# Antibody replacements at the surface of 5-hydroxyisourate hydrolase

A lone arginine, accompanied by two histidines, stood out at this site on 5-hydroxyisourate hydrolase, an enzyme of urate breakdown. All structures and binding effects described here were computed, and none was measured.

Target sequence: MSTLSTHVLDAVSGNPATGMRVEVQSRSQTGADPQTVGSGTTNDDGRVAELVPEGLAPGDYRIVFATGEWFAAQGVTGFYPEVAITFTVDEERHYHVPVLLSPFAFSTYRGS

Starting antibody Fv: VH: EVKLDETGGGLVQPGRPMKLSCVASGFTFSEYLMNWVRQSPEKGLEWVAQILNFDGLIETYYSDSVKGRFTISRDDSKSSVYLQMNNLRVEDMGIYYCTGKRISLEYWGQGTSVTVSS VL: DVVMTQTPLSLPVSLGDQASISCRSSQSLVHSEGNTQLRWYLQKPGQSPKVLIYKVSNRFSGVPDRFSGSGSGTDFTLKISRVEAEDLGVYFCSQFYEMRTTFGGGTKLEIK

Co-folded model of the target and the binder:
């Protein structure tokens, strides 16, 4: 079973994005309704260390960041009501999906 | 004790290159947003460039006055940040500081002097 | 880019006086409460700048409580309640927004 973490940096302030809600959804089988398999809220360091405590079986997953409500709480107008990243789990390992977040752009990268 | 130690400054003719180095100690280097800031009598403090190592993702940022001429880089295994300055101009002259920022923390080096003169 | 304008350029004082230094931004720096990335620095002769205040009003460790920062929007103020000889030098403000920093032009605090 694989593990999943995330880290969000807010480029507006240059600081971790604290208090952001994050949800992980499976895409198990052929187009059935997505199932929530994990969730968390970013801590003071902008991290959720273990998004799916039960682990991830091989398959495709979607990590969804509640960026819209987070920007609104910051008093910042942003382009993204949410940021959703689809990724594949095909090895037994730790997956890390960080986001560098700006109001009108973001970057992501598969970490180790 | 936190320390940032800049080297590489000196006299250079306009149009020539120069490379600055900064070695850091006393903090977890990979967690810090590293910058070069310069100071001159004419312009005061001016941010030059910034480099971020975000969980292995390297991002760089430049002021408009140096974009295309200067390159910031870092080597986290050596706790070092560099500034390659190409095609130097007289207006690039000043004291160059290495700085590191993380959340509420901020550290500055002592600076290295860059003189651009024919 | 955000332009930071400091006034006055020079501030002559007697020891024990109150001093007030202004920093104005060309655009609003408003974020959520307490997250505006505005900093104040003191540079003594022959030294690099040292940080006094972060996020408008928070003192760095070791900064005396006679230093206070305030402001919002475009207008920011550093006050020194009782100037001491060690407070003399040049004060700068800076702002950080979307991975870019700009500095004010500086205010020299000097003896009358």
């Amino acid at each position: 079973m694989s593990t999943l973490s995330t880290h969000v940096l807010d480029a507006v302030s240059g600081n971790p994005a604290t208090g952001m809600r994050v949800e992980v959804q499976s895409r198990s089988q052929t187009g059935a309704d997505p199932q929530t398999v994990g969730s968390g809220t970013t801590n003071d360091d902008g991290r959720v260390a273990e998004l799916v405590p039960e682990g991830l079986a091989p398959g495709d997953y979607r990590i969804v960041f509640a960026t819209g409500e987070w920007f609104a709480a910051q008093g910042v107008t942003g382009f993204y009501p949410e940021v959703a990243i689809t990724f594949t789990v095909d090895e037994e390992r730790h997956y890390h999906v960080p986001v560098l977040l700006s109001p009108f752009a973001f970057s992501t990268y598969r970490g180790s | 004790e936190v320390k940032l130690d800049e080297t590489g400054g000196g006299l250079v003719q306009p149009g020539r290159p120069m490379k600055l180095s900064c070695v850091a100690s006393g903090f977890t280097f990979s967690e810090y947003l590293m910058n070069w800031v310069r100071q001159s009598p004419e312009k005061g403090l001016e941010w030059v460039a910034q480099i971020l190592n975000f969980d292995g993702l390297i991002e760089t940022y430049y002021s408009d006055s140096v974009k295309g001429r200067f390159t910031i880089s870092r080597d986290d295994s050596k706790s070092s940040v560099y500034l390659q300055m190409n095609n130097l101009r007289v207006e690039d002259m000043g004291i160059y500081y290495c700085t590191g920022k993380r959340i509420s923390l901020e550290y500055w080096g002592q600076g290295t002097s860059v003189t651009v003169s024919s | 880019d955000v332009v930071m304008t400091q006034t006055p350029l020079s501030l002559p004082v007697s020891l024990g006086d109150q001093a007030s230094i202004s920093c104005r931004s060309s655009q609003s720096l408003v974020h959520s409460e307490g997250n505006t990335q505005l900093r104040w620095y003191l540079q003594k002769p022959g030294q690099s700048p040292k940080v006094l205040i972060y996020k408008v009003s928070n003192r760095f460790s070791g900064v005396p409580d006679r230093f206070s920062g305030s402001g919002s929007g475009t207008d920011f103020t550093l006050k020194i309640s009782r100037v001491e000889a060690e407070d003399l030098g040049v004060y700068f403000c800076s702002q950080f927004y979307e991975m870019r920093t700009t500095f004010g032009g500086g205010t020299k605090l000097e003896i009358k």

Numbering is sequential along each chain. HC and LC mark the antibody's heavy and light chains, and residues without a prefix belong to the target.

Initially, CDR-H2 laid HC F54 against a largely hydrophobic strand surface around L9 and L100, while HC D55 paired with R47. CDR-L3 ran along the backbone of A11 and V12. Each mutant was made from, and compared with, the best design so far, called the reference.

## LC S32Y and LC E98S

The mutant combining LC S32Y and LC E98S ranked worse than the start. The tyrosine hydrogen-bonded to D10 and reached V12, W70 and V76, but gave up a backbone bond to Q74. LC S98 kept only its backbone bond to V12, losing the one to A11 and the packing against V12 and P103. Either replacement could have been responsible.

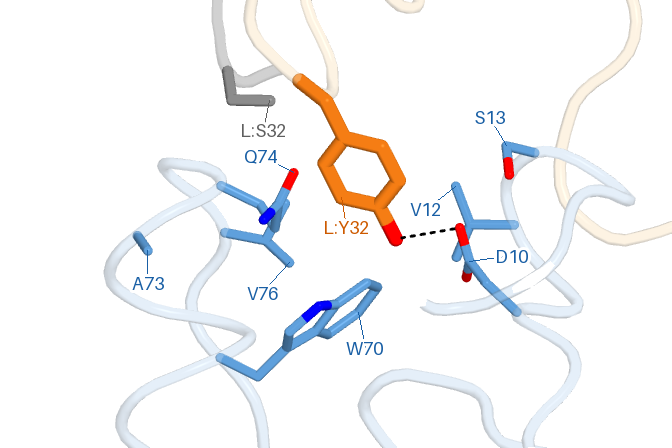
LC S32Y near D10, W70 and Q74, with the old side chain gray, the new one orange and target residues blue. Here and below, any dashes link polar atoms that lie close in one sampled model; the text counts only contacts that most of the models share.

## HC R102Y and LC H31Y

Together, HC R102Y and LC H31Y were predicted to improve binding. Where the histidine had only grazed the target, LC Y31 hydrogen-bonded to D10 and lay against D10, V12, S13 and V76, a mixed surface suited to a ring bearing a hydroxyl. In CDR-H3, a salt bridge to D45 became a hydrogen bond. HC E31 also gained a salt bridge to R47, although HC L52 and LC E98 shed some contacts. Both replacements were carried forward, their separate contributions unresolved.

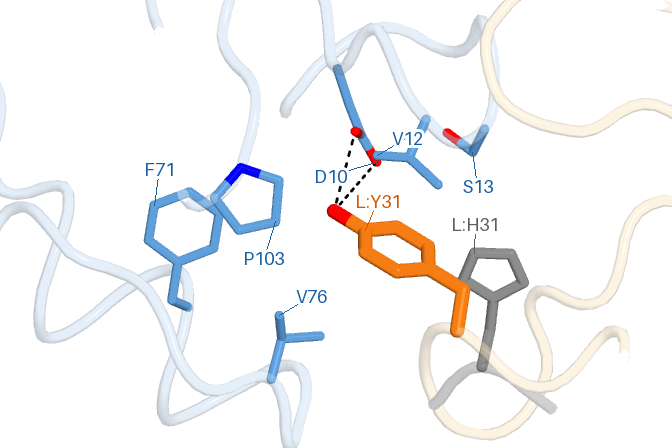
LC H31Y near D10, V12, S13 and V76, with the old binder laid onto the new pose.

## HC Y102D and LC S32T

HC Y102D with LC S32T was expected to reduce affinity. The hydrogen bond to D45 disappeared, and neighbouring HC I103 left P16, while the threonine rested on Q74 much as serine had. Repulsion between the new aspartate and D45 was a plausible cause, though not isolated.

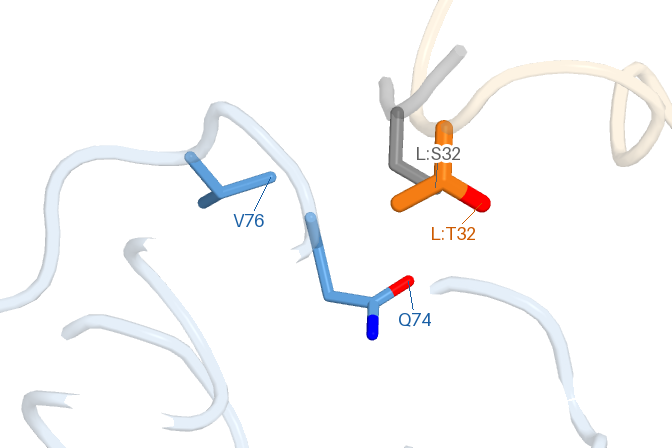
LC S32T beside Q74 and V76.

## LC S32T and LC F96N

Pairing LC S32T with LC F96N gave a mutant that ranked far worse. LC F96 had covered S13 and G14, whereas the smaller, polar asparagine hardly reached the target. The threonine added V76, but the bridge from HC E31 to R47 was lost. Removing the aromatic cover may have been the larger cost.

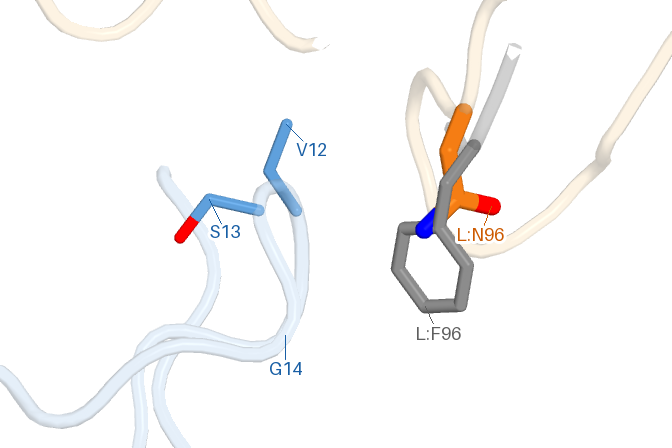
LC F96N beside V12, S13 and G14.

## LC Y97F

LC Y97F left predicted binding essentially unchanged. Either ring leaned on V12, suggesting that the hydroxyl contributed little. The reference kept its tyrosine.

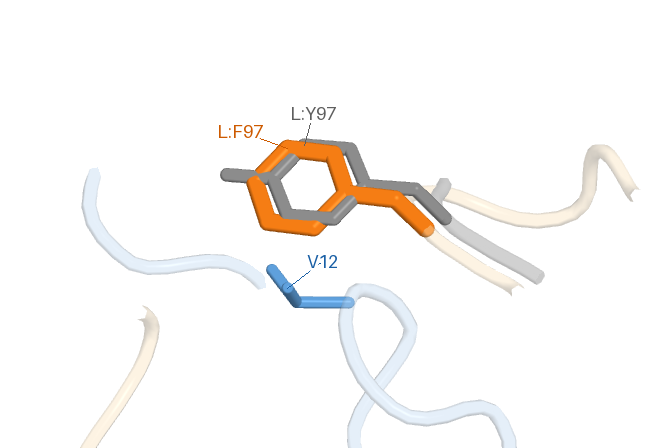
LC Y97F beside V12.

## HC F54L

The HC F54L mutant ranked better and became the reference. Leucine retained H7, L9, P98, V99 and L100, while giving up V8 and Y109, including a backbone hydrogen bond to the latter. Meanwhile, HC L52 regained L100, and HC L57 settled against S107 and T108. A smaller hydrophobic side chain apparently let the surrounding CDR-H2 loop sit better on the strands.

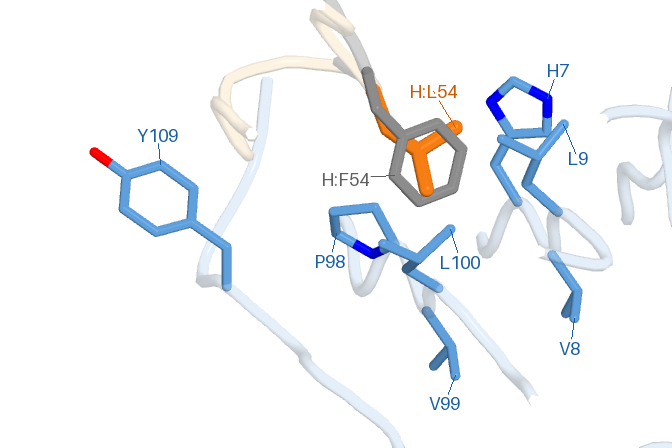
HC F54L among H7, L9, P98, L100 and Y109.

## HC E31D and HC G56P

HC E31D plus HC G56P was predicted to impair binding severely. The shorter acid still paired with R47, and proline added packing on Y109 and G111. However, HC D55 lost its hold on H7, and HC L54 lost V99. Proline may have distorted a loop that needed glycine's flexibility, although it was not tested alone.

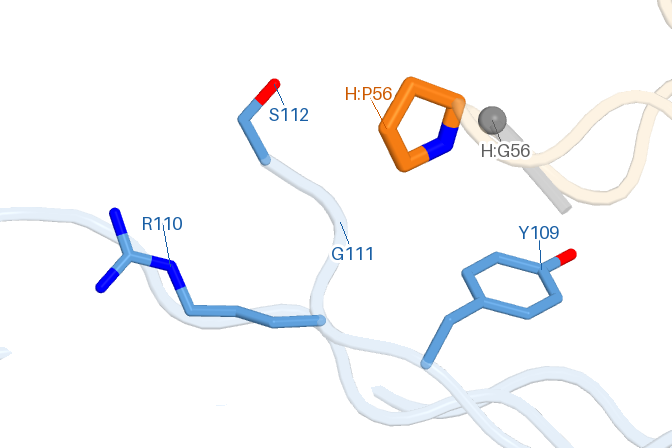
HC G56P near Y109, G111 and S112.

## LC N35F and LC Y97F

With LC N35F and LC Y97F, the design ranked worse. The asparagine had skimmed D10, S13 and N15, but LC F35 found no stable partner, while LC F97 stayed on V12. Since LC Y97F alone had been neutral, LC N35F was the likelier cause, perhaps because it left a hydrophobic ring exposed.

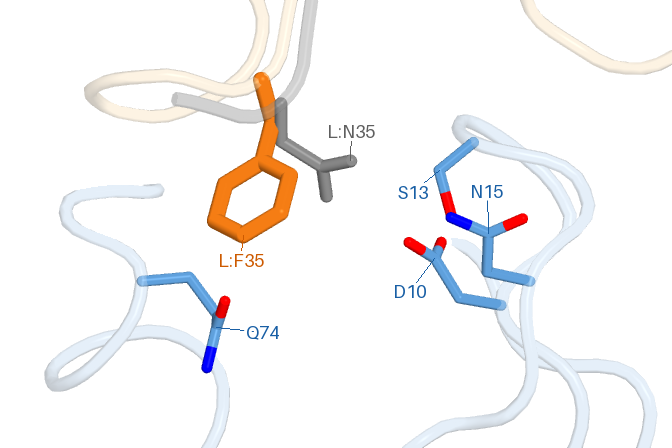
LC N35F with D10, S13, N15 and Q74.

## HC L54M

A reduction in affinity was expected from HC L54M. Methionine picked up V8 and a backbone bond to Y109, but both it and HC D55 lost P98, and HC L57 left S107 and T108. Despite gains elsewhere, the longer, unbranched chain seemed to fit the loop less well than leucine.

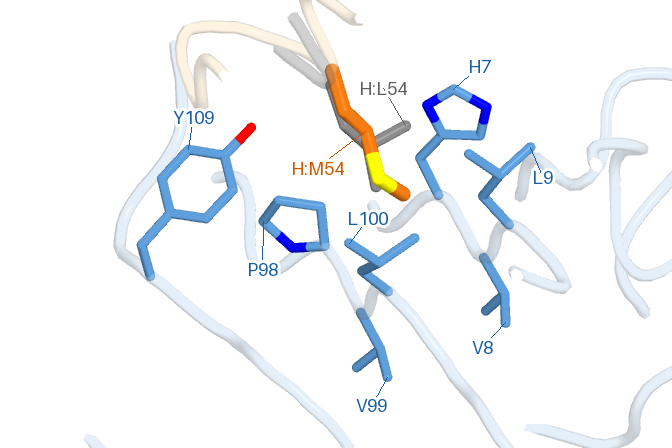
HC L54M among H7, V8, L9, P98 and L100.

## HC L33R and HC L57I

The double replacement HC L33R and HC L57I ranked far worse. Arginine hydrogen-bonded to the backbone of G14, which leucine had merely brushed. HC I57 kept Y109 but lost S107 and T108, and the bridge from HC E31 to R47 also went. Either the added positive charge or the altered branching could have unsettled the interface.

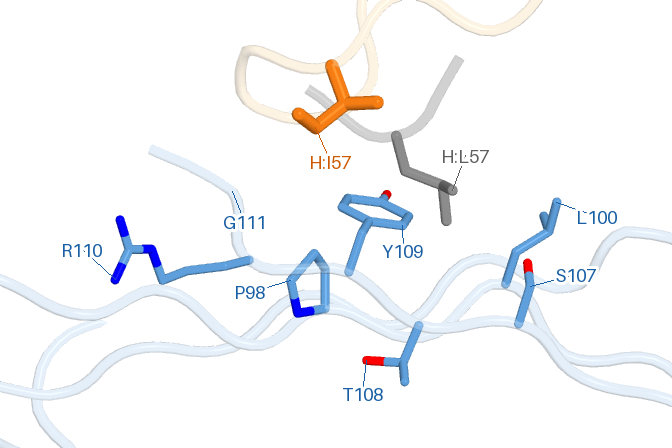
HC L57I beside S107, T108 and Y109.

## HC L54E

HC L54E was expected to reduce affinity sharply. Glutamate hydrogen-bonded to H7 and made a backbone bond with Y109, but abandoned L9, P98, V99 and L100. Those polar bonds probably could not repay the loss of hydrophobic packing.

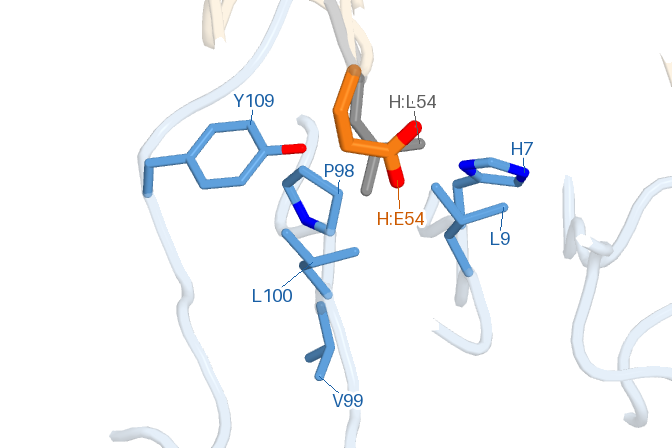
HC L54E with H7, L9, P98 and L100.

## LC Y31G and LC E98G

Introducing LC Y31G and LC E98G was predicted to impair binding greatly. The tyrosine's packing and its bond to D10 vanished, as did the backbone bond from LC E98 to V12. With both side chains gone and the loops presumably more flexible, the light chain lost much of its grip around V12.

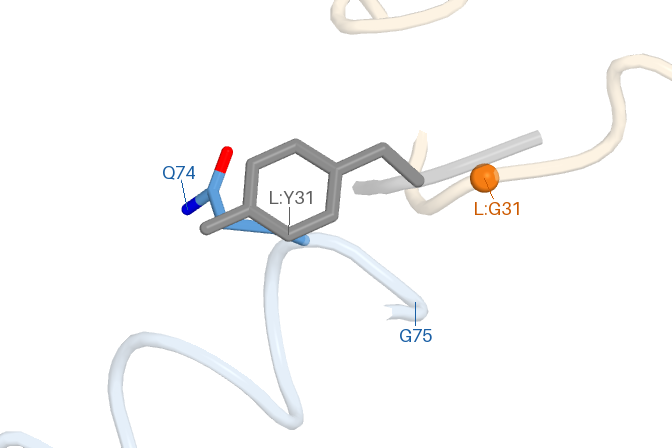
LC Y31G near Q74 and G75, with the old binder laid onto the new pose.

## HC D55N

HC D55N ranked far worse than the reference. Asparagine preserved the hydrogen bonds to H7 and H96 and the backbone bond to S112, but lost the R47 salt bridge and the packing on H7. Because the two side chains are nearly the same size, the result pointed to the negative charge as the important feature.

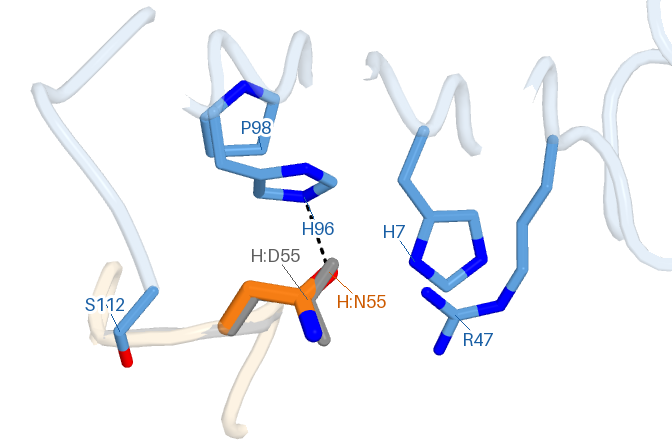
HC D55N among H7, R47, H96 and S112.

## HC D55R and LC M99I

The mutant carrying HC D55R and LC M99I ranked far worse. It could not be placed reliably on the target, so its contacts were unknown. In the reference, LC M99 had held A11 and HC D55 had paired with R47. An arginine facing R47 would probably be repelled, but that remained conjecture.

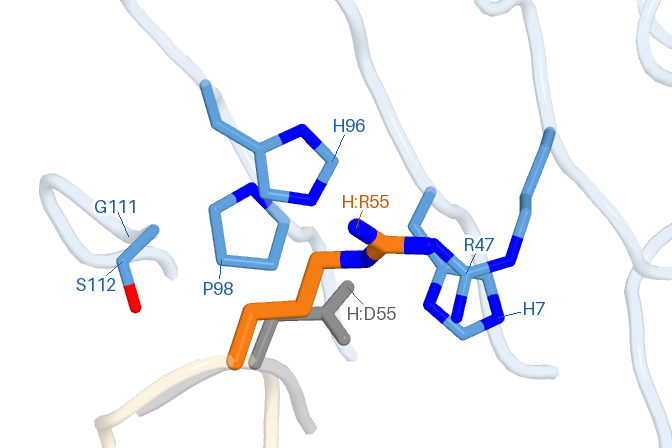
HC D55R near H7, R47 and H96, with the mutant laid onto the earlier design's pose.

## LC Y31R

LC Y31R was predicted to impair binding. Arginine made only a glancing contact with G75, forfeiting the bond to D10 and the packing on V12, S13 and V76. No salt bridge to D10 formed, suggesting that this spot suited the ring's shape more than an opposite charge.

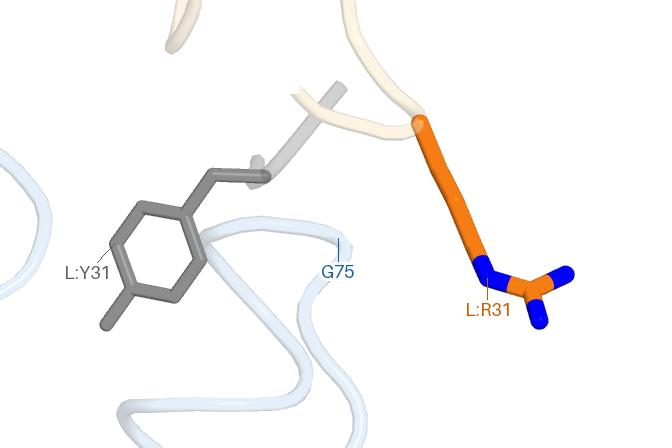
LC Y31R near G75, with the old binder laid onto the new pose.

## LC E98P

For LC E98P, a large reduction in affinity was expected. The backbone bond to V12 and most of the packing there disappeared, and LC Y31 no longer rested against D10. Proline lacks an amide hydrogen and restricts the backbone, either of which could have spoiled the pairing.

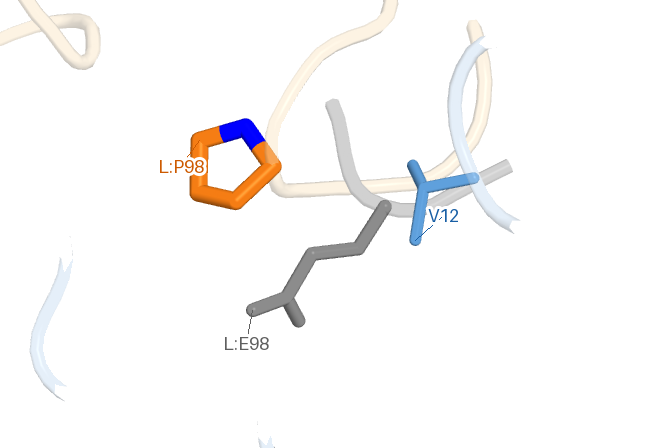
LC E98P beside V12, with the old binder laid onto the new pose.

## HC E59F

The HC E59F replacement ranked worse. Phenylalanine kept L100 and added S107 and Y109, but HC L52 lost L100, HC L54 lost V99 and HC L57 lost S107. The ring appeared to win its contacts by crowding its neighbours.

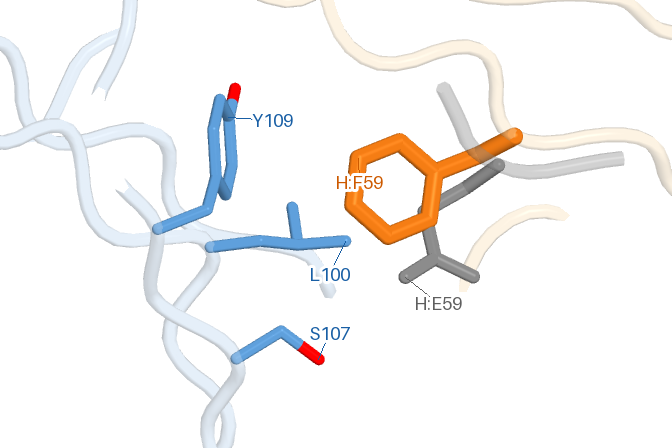
HC E59F near L100, S107 and Y109.

## The design with HC F54L, HC R102Y and LC H31Y

The best design overall carried HC F54L, HC R102Y and LC H31Y. It ranked far better than the start, and its interface was predicted with confidence.

Final sequence: VH: EVKLDETGGGLVQPGRPMKLSCVASGFTFSEYLMNWVRQSPEKGLEWVAQILNLDGLIETYYSDSVKGRFTISRDDSKSSVYLQMNNLRVEDMGIYYCTGKYISLEYWGQGTSVTVSS VL: DVVMTQTPLSLPVSLGDQASISCRSSQSLVYSEGNTQLRWYLQKPGQSPKVLIYKVSNRFSGVPDRFSGSGSGTDFTLKISRVEAEDLGVYFCSQFYEMRTTFGGGTKLEIK

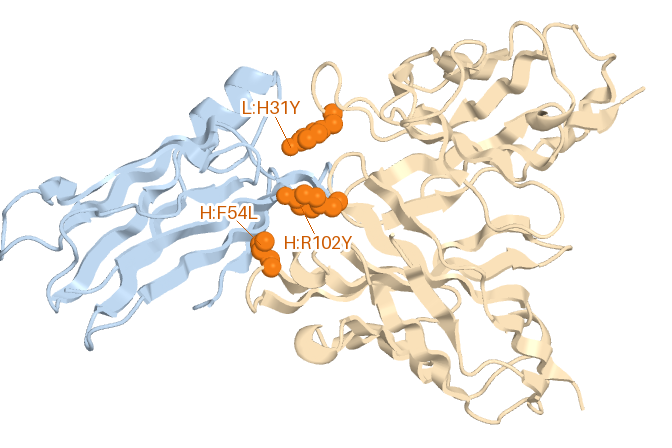
The final complex, with the target pale blue, the binder pale orange and the side chains that differ from the start as orange spheres.

On the heavy chain, the predictions favored an acid, HC D55, facing R47, H7 and H96, next to a compact hydrophobe, HC L54, on L9 and P98 to L100. Leucine there outranked phenylalanine, methionine and glutamate. Flexible HC G56, HC L57 along S107 to Y109, and HC Y102 at D45 belonged to the preferred arrangement, though they were tested only in paired replacements.

On the light chain, the predictions favored tyrosine at LC 31, against D10 and V12, and a backbone at LC 98 able to pair with V12. Less directly, they supported an aromatic LC 96 over S13 and G14. They argued against neutralizing HC D55, putting an acid on the hydrophobic patch, placing proline at LC 98 or perhaps HC 56, and adding bulk that displaced neighbouring CDR-H2 contacts.